Engineer: The target is a bacterial HEAT repeat domain-containing protein, or possibly one domain of it: MNPELKNLIDSFDSLDPKGQIRLLRALEELDAIEAYDQVRHWFLKTKDEKVKDEALKTLKSFDRKLQKVERQEARYSAKIARPIDNIDPFKSPYGSGRMQ

The starting antibody Fv, numbered sequentially along its heavy (H:) and light (L:) chains, is: VH: EVQLVESGPALVKPTQTLTLTCSFSGFSLSTDGIHVSWIRQPPGKALEWLALIGLINGADYITYSSSLKTRLTISKDTSKSQVVLTMTNMDPVDTATYYCARVRESPNYQDDEIDLWGRGTLVTVSS VL: QPVLTQPPSASGTPGQRVTISCSGSSSIILVNSVSWYQQVPGTAPKLLIYGNNKRPSGVPDRFSGSKSATSASLAISGLQSEDEADYYCAAGDNGNPYAWVFGGGTKLTVL

Backbone model:
């Protein structure tokens, strides 16, 4: 994980709602899909309705990006026509974005 | 008319406590998203933020520069439209023009800016 | 404490375009709103740009702002002699967006 991104993520719990919302917007702007599980955790745990709404927007943006990547990988694999065992098309190179 | 005016002593001696008053008109600190801040500028040098006071989600909020917070106290009197800054143990390096200023915060925490500045008051710290 | 870094000086000739940079960590520049202040010598600062790229009423459209994750930029096109001033960037601090940080300032000279 990028050290700058890790520092942003690590600061979330010490921020007030204004800072938390601004951090979530920054993660969306960066397309920081590797933070997916962390944003989902914040969404589930937060007691602030504005922070919860913003986290949901961030997760929806990440979901759209993951679905786009998944379609591109499936099309590429089909074109190559090779058996590729043990490849999970849902895994991101950044270690986030697992689908349930 | 919307304005802020700084007042206080032009000269203080080292170790004394500085008290500055910001008198403002045309707005209220009871308005969400409106705050008052103090900023200083030593002669020929950069702006340095000192403190902020305002109303956030219906509650009084105060914050200080981390490097100076043990020396600073900010308070308000909303009925008089005044903010007071106190700075203890003054030193010649604290010689500066002191500004009070209005900070405006937009809804949903998108933007904030210092949209109005007082003309400033020069405080000289000298024996 | 977080630092916003500006070049100490910049210069241009009338009619030209000049840019002034403001560099900092993404925890400040990306996360928080950036604003710019113009200070004519002997006067108080005034708001020039807010919300990264928005102009308050009365500021000419030859002033513009932009930012990336770690840098903000003020651009002045059609440079005029009255633009000779000090320029400061500012944003909310790392960890506390109600605290403020100023850049060191840039003295703009119009040649």
């Amino acid at each position: 994980m990028n050290p700058e991104l890790k520092n942003l993520i690590d600061s979330f719990d010490s921020l007030d709602p204004k800072g938390q919302i601004r951090l979530l917007r920054a993660l969306e702007e960066l397309d920081a899909i590797e933070a997916y599980d962390q944003v989902r955790h914040w969404f589930l745990k937060t007691k602030d309705e504005k922070v919860k709404d913003e986290a949901l927007k961030t997760l929806k943006s990440f979901d759209r990006k993951l679905q786009k990547v998944e379609r591109q990988e499936a099309r590429y694999s089909a074109k190559i026509a090779r058996p590729i065992d043990n490849i999970d098309p849902f895994k991101s190179p950044y270690g986030s974005g697992r689908m349930q | 008319e919307v304005q802020l005016v700084e007042s206080g002593p032009a000269l203080v001696k080292p170790t004394q406590t500085l008290t500055l008053t910001c008198s403002f008109s045309g707005f209220s600190l009871s308005t969400d998203g409106i705050h008052v801040s103090w900023i200083r500028q030593p002669p020929g040098k950069a702006l340095e933020w000192l403190a902020l006071i305002g109303l956030i989600n219906g509650a009084d909020y105060i914050t200080y520069s981390s490097s100076l917070k043990t020396r600073l106290t900010i308070s308000k009197d909303t009925s008089k439209s005044q903010v007071v800054l106190t700075m203890t143990n003054m030193d010649p390096v604290d010689t500066a023009t002191y500004y009070c200023a209005r900070v405006r915060e937009s809804p949903n925490y998108q933007d904030d800016e210092i949209d109005l500045w007082g003309r400033g008051t020069l405080v000289t710290v000298s024996s | 404490q977080p630092v916003l870094t500006q070049p100490p000086s910049a210069s241009g000739t009338p009619g030209q375009r000049v840019t002034i940079s403001c560099s900092g960590s993404s925890s400040i520049i990306l996360v928080n709103s950036v604003s710019w202040y113009q200070q004519v010598p002997g006067t108080a600062p005034k708001l020039l740009i807010y919300g990264n790229n928005k102009r308050p009423s009365g500021v000419p459209d030859r002033f513009s702002g932009s930012k990336s994750a770690t840098s903000a930029s003020l651009a002045i096109s059609g440079l005029q002699s009255e633009d000779e001033a000090d320029y400061y960037c500012a944003a909310g601090d790392n960890g506390n967006p109600y605290a403020w940080v100023f850049g060191g300032g840039t003295k703009l000279t119009v040649l």

Analyst: Every structure and binding outcome here comes from computation, not experiment.

Engineer: Does predicted binding survive L:p.Val31Leu intact?

Analyst: No, it weakens sharply. L:Val31, in CDR-L1, rests against target Arg22, and with leucine no reliable complex emerges. The longer side chain may not fit there.

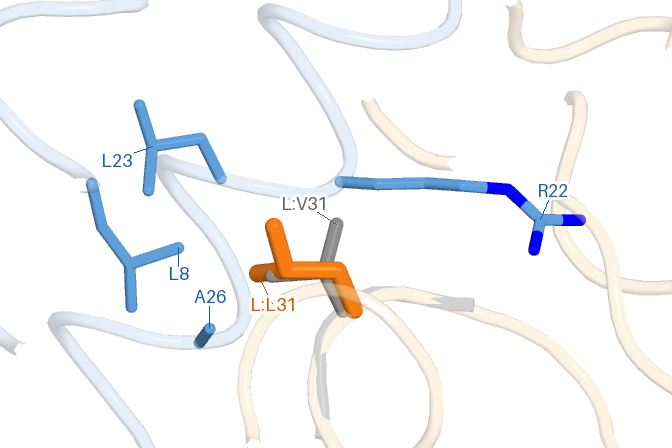
L:p.Val31Leu beside target Leu8, Arg22, Leu23 and Ala26, with the old side chain gray, the new one orange and target residues blue. Dashes in these pictures mark polar contacts in a single prediction; some don't hold up in repeat predictions, and the text doesn't count them.

Engineer: Is L:p.Asn32Gly deleterious to binding?

Analyst: No, it is predicted to be about neutral, so L:Asn32 stays. Glycine gives up this CDR-L1 residue's hydrogen bond to target Arg22. New contacts may compensate: L:Asn94 meets target Gly19, and the L:Pro97 backbone bonds to target Lys18.

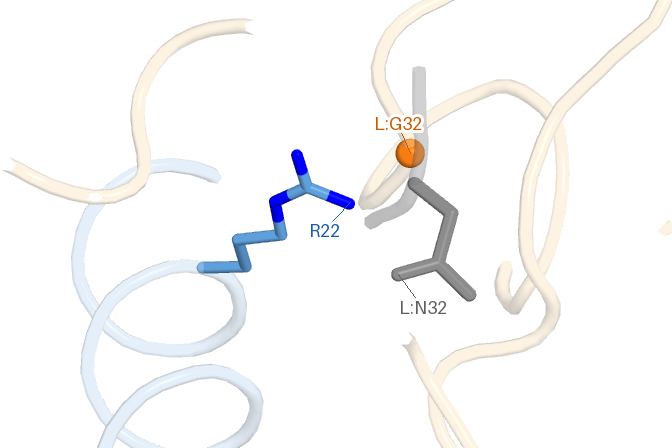
L:p.Asn32Gly beside target Arg22.

Engineer: Will the target be bound less tightly after L:p.Tyr98Glu?

Analyst: Yes, far less tightly in the prediction, with no dependable pose. L:Tyr98, in CDR-L3, lies against target Lys18. Glutamate could in principle pair with lysine, but the broad aromatic ring seems to matter more.

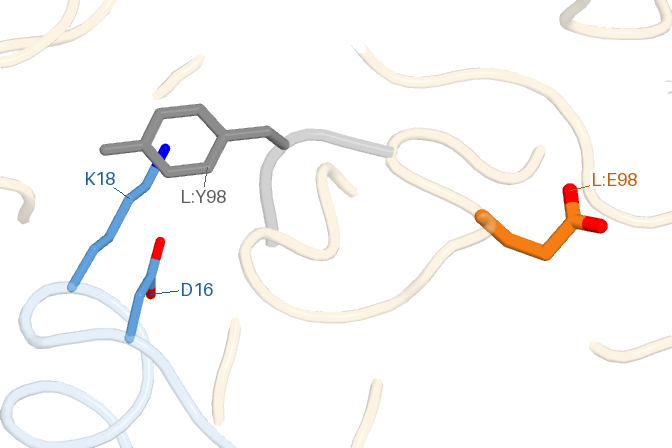
L:p.Tyr98Glu laid onto the earlier design's pose, with target Asp16 and Lys18.

Engineer: Is the interaction likely to be reinforced by L:p.Ser26Gly?

Analyst: Yes, the prediction has it greatly reinforced, making this variant the best design so far. L:Ser26, in CDR-L1, hydrogen-bonds to target Glu4, which glycine only grazes. However, L:Asn94 and the L:Ser27 backbone now bond to Glu4, and L:Asn94 also packs against target Leu8. Glycine's flexibility may let the loops settle more closely.

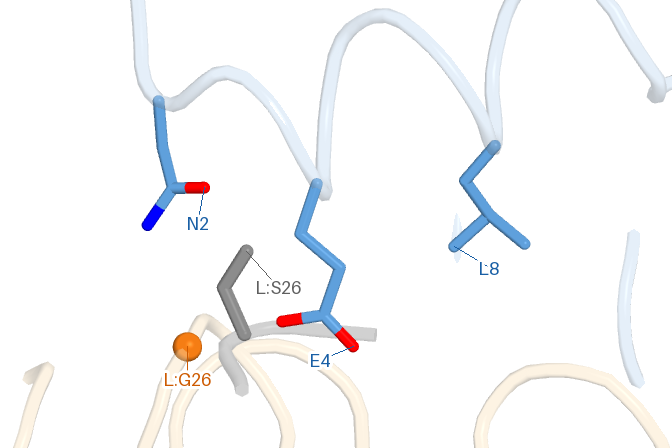
L:p.Ser26Gly beside target Asn2, Glu4 and Leu8.

Engineer: Comment on whether L:p.Pro97Arg favours or disfavours binding.

Analyst: It strongly disfavours predicted binding. In the best design so far, L:Pro97 of CDR-L3 nestles against target Asp16, Lys18, Gly19 and Arg22, with a backbone hydrogen bond to Arg22. Arginine yields no credible complex, perhaps because it removes the compact ring and adds positive charge to a basic patch.

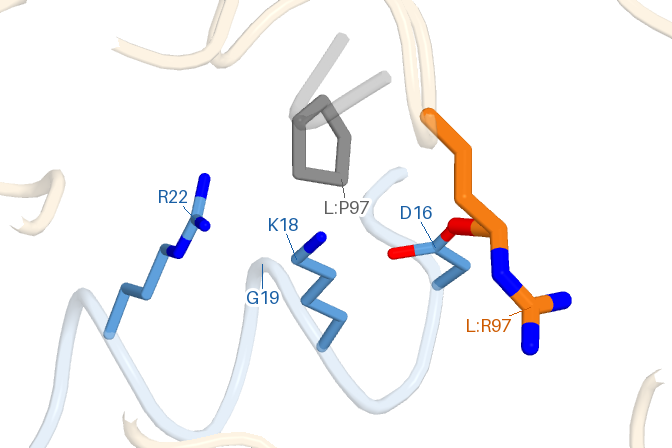
L:p.Pro97Arg beside target Asp16, Lys18, Gly19 and Arg22.

Engineer: Does L:p.Pro97Gly leave binding unchanged?

Analyst: No, predicted binding drops steeply, and the pose is again uncertain. Glycine adds neither bulk nor charge, so both replacements point to a need for proline itself, probably for its packing and its restraint on the loop.

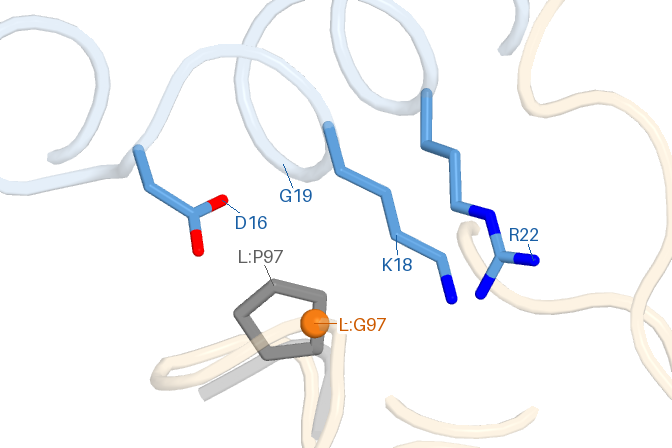
L:p.Pro97Gly beside target Asp16, Lys18, Gly19 and Arg22.

Engineer: Does binding come through H:p.Tyr109Arg intact?

Analyst: No, it is expected to weaken greatly. H:Tyr109, in CDR-H3, packs against target Ile21 and Lys50 while its backbone bonds to target Arg22. The arginine variant cannot be placed with confidence. A ring probably suits these greasy side-chain surfaces better than another positive charge does.

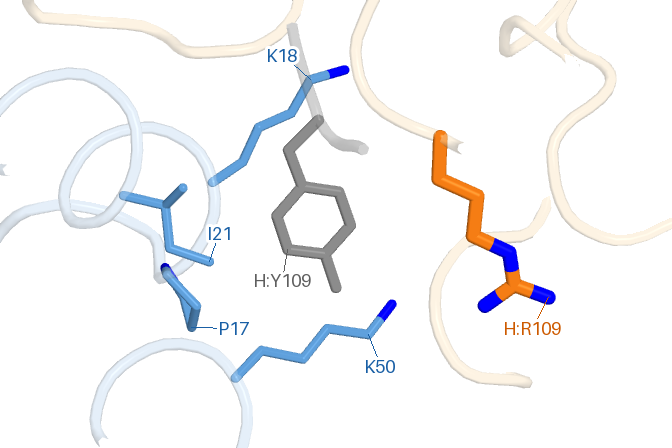
H:p.Tyr109Arg laid onto the earlier design's pose, with target Pro17, Lys18, Ile21 and Lys50.

Engineer: Is L:p.Leu30Gln deleterious?

Analyst: Yes, it is predicted to be severely deleterious. L:Leu30, in CDR-L1, covers Ala26 and Leu30 on a target helix, whereas glutamine gives no trustworthy pose. A polar amide is presumably a poor partner for that hydrophobic patch.

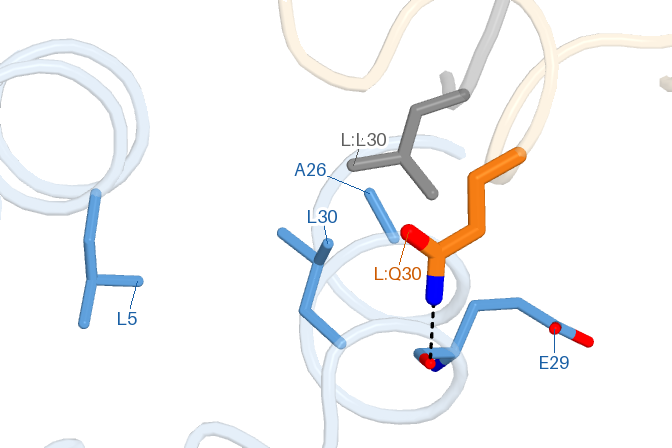
L:p.Leu30Gln beside target Leu5, Ala26, Glu29 and Leu30.

Engineer: Will the target be held less tightly after L:p.Asn94Gln?

Analyst: Yes, less tightly, as modelled. L:Asn94, in CDR-L3, bonds to target Glu4 and packs against target Leu8. Glutamine loses the bond and only brushes target Leu8 and Leu15. The extra methylene seems to put the same amide out of position.

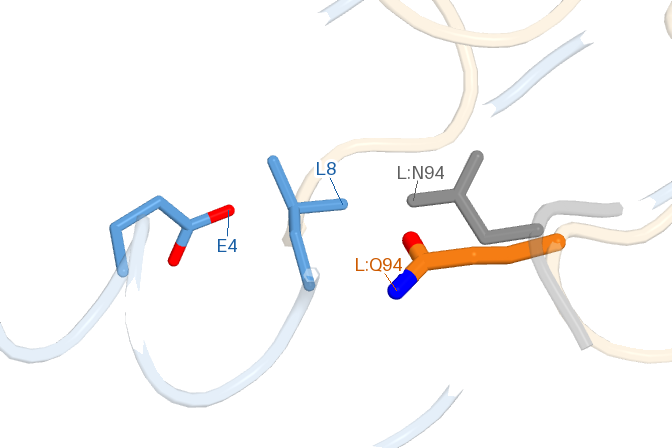
L:p.Asn94Gln beside target Glu4 and Leu8.

Engineer: Is H:p.Asp112Asn likely to reinforce the interaction?

Analyst: No, it is predicted to undermine it badly, leaving no convincing complex. H:Asp112, in CDR-H3, forms salt bridges with target Lys18 and Arg22. Asparagine has nearly the same shape but is neutral, which suggests the charge is what counts.

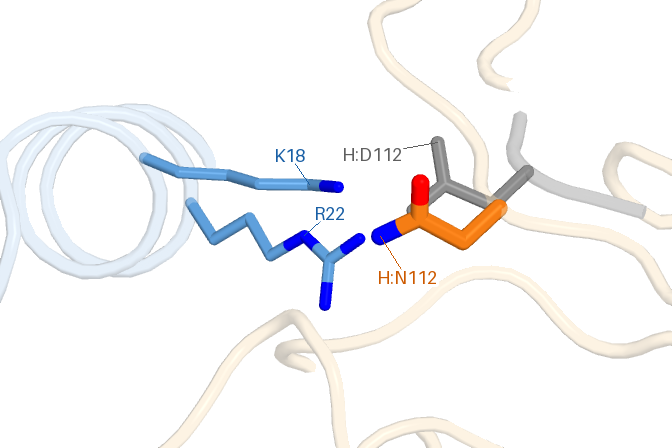
H:p.Asp112Asn laid onto the earlier design's pose, with target Lys18 and Arg22.

Engineer: Does L:p.Tyr98His favour or disfavour binding?

Analyst: It heavily disfavours computed binding. L:Tyr98 now lies against target Asp16 and Lys18. Histidine keeps the Lys18 contact and hydrogen-bonds to Asp16. Other contacts shift: H:Tyr109 trades target Lys50 for Pro17, L:Pro97 leaves Asp16, and new backbone bonds reach Lys18 and Lys50. These changes do not clearly explain the loss, though histidine, like glutamate, lacks tyrosine's larger ring.

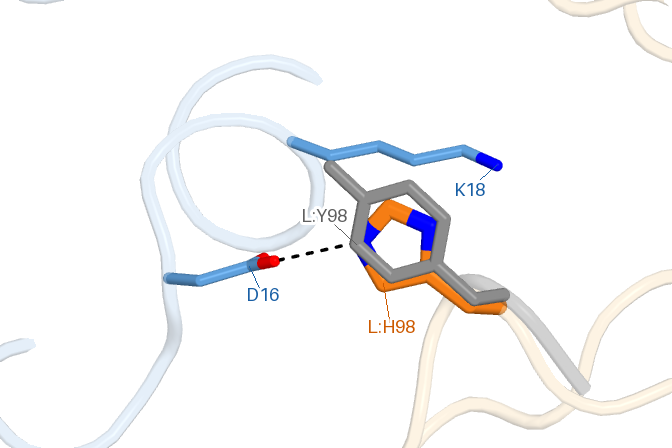
L:p.Tyr98His beside target Asp16 and Lys18.

Engineer: Is binding unchanged by L:p.Gly92Gln?

Analyst: No, predicted binding goes up, and this variant becomes the best design so far. L:Gly92, in CDR-L3, hardly reaches target Arg22, whereas glutamine hydrogen-bonds to it. The amide apparently spans a gap to give the arginine another partner.

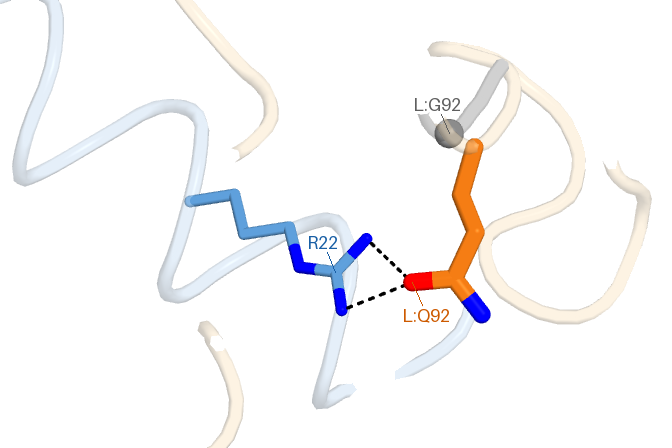
L:p.Gly92Gln beside target Arg22.

Engineer: Does binding survive L:p.Ser27Tyr intact?

Analyst: Yes, and it improves in the prediction, so the replacement is carried forward. L:Ser27, in CDR-L1, offers a backbone bond to target Glu4. Tyrosine instead packs against target Glu4, Leu5 and Leu30, plausibly covering exposed hydrophobic surface. L:Pro97 loses target Asp16, but H:Tyr109 gains target Lys18, L:Leu30 gains target Glu29, and the H:Gln110 backbone bonds to target Arg22.

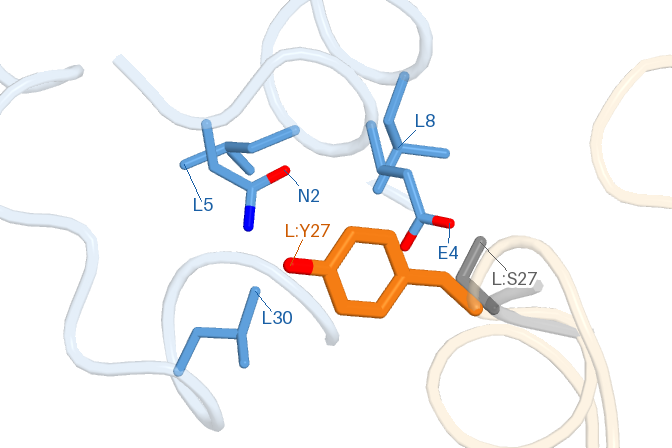
L:p.Ser27Tyr beside target Asn2, Glu4, Leu5, Leu8 and Leu30.

Engineer: Is L:p.Tyr27Asp deleterious to binding?

Analyst: Yes, it is predicted to be highly deleterious. The ring's packing disappears, and aspartate only skims target Leu8. L:Pro97 regains target Asp16, but H:Gln110 lets go of target Arg22 and L:Leu30 of target Glu29. A short acid probably cannot cover the leucines and may be repelled by target Glu4.

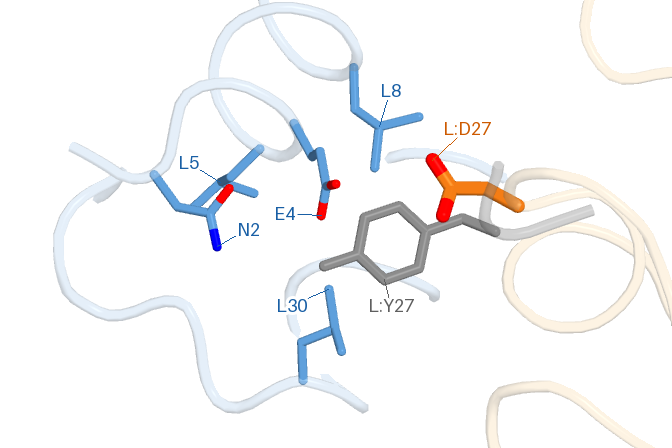
L:p.Tyr27Asp beside target Asn2, Glu4, Leu5, Leu8 and Leu30.

Engineer: Will the target be bound less tightly after H:p.Gln110Trp?

Analyst: Yes, much less tightly, by prediction. H:Gln110, in CDR-H3, packs against target Arg22, bonds to it through the backbone, and hydrogen-bonds to target Arg25. Tryptophan lies against both arginines but makes neither bond, and H:Asn108 loses its backbone bond to Arg25. Bulk seems a poor substitute for this polar network.

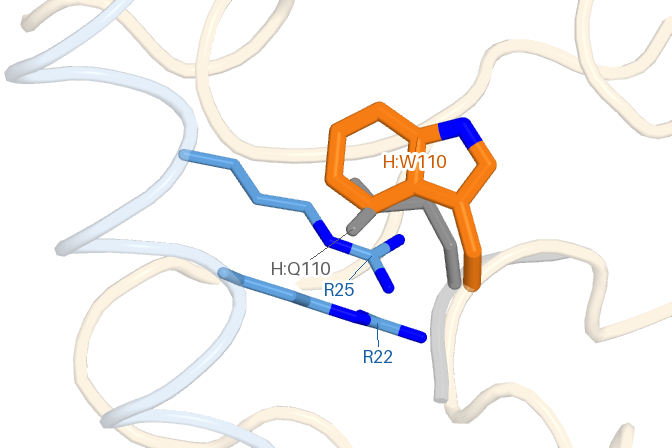
H:p.Gln110Trp beside target Arg22 and Arg25.

Engineer: Which design is best overall?

Analyst: The one carrying L:p.Ser26Gly + L:p.Ser27Tyr + L:p.Gly92Gln, with a confidently modelled interface and far better predicted binding than the start: VH: EVQLVESGPALVKPTQTLTLTCSFSGFSLSTDGIHVSWIRQPPGKALEWLALIGLINGADYITYSSSLKTRLTISKDTSKSQVVLTMTNMDPVDTATYYCARVRESPNYQDDEIDLWGRGTLVTVSS VL: QPVLTQPPSASGTPGQRVTISCSGSGYIILVNSVSWYQQVPGTAPKLLIYGNNKRPSGVPDRFSGSKSATSASLAISGLQSEDEADYYCAAQDNGNPYAWVFGGGTKLTVL

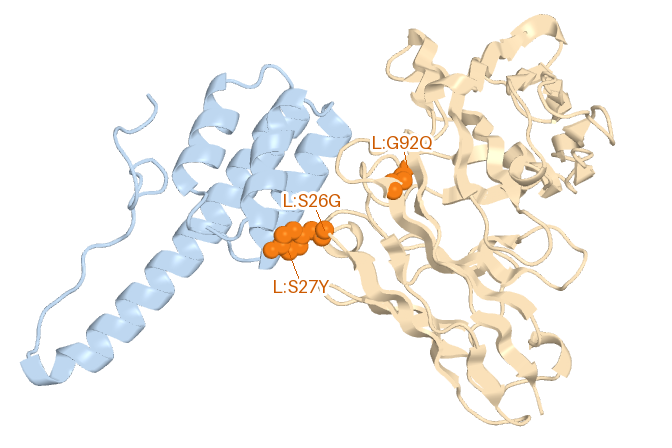
The whole final complex, with the target pale blue, the binder pale orange and side chains that differ from the start as orange spheres.

Engineer: What does this target want from a binder?

Analyst: The predictions favour acidic and polar partners for its basic residues Lys18, Arg22 and Arg25. H:Glu105 and H:Asp112 supply salt bridges, while H:Gln110, L:Gln92 and the H:Asn108 backbone supply hydrogen bonds. The bond from L:Asn32 appears dispensable. Around target Lys18, the rings of H:Tyr109, L:Tyr98 and L:Pro97 are preferred.

For the hydrophobic patch of target Leu5, Leu8, Ala26 and Leu30, they favour aromatic L:Tyr27, aliphatic L:Leu30 and compact L:Val31, with flexible L:Gly26 and short L:Asn94 nearby.

They argue against neutralising H:Asp112, swapping those rings for charged or smaller residues, putting short acids or amides in place of L:Tyr27 or L:Leu30 respectively, and enlarging L:Val31, L:Asn94 or H:Gln110.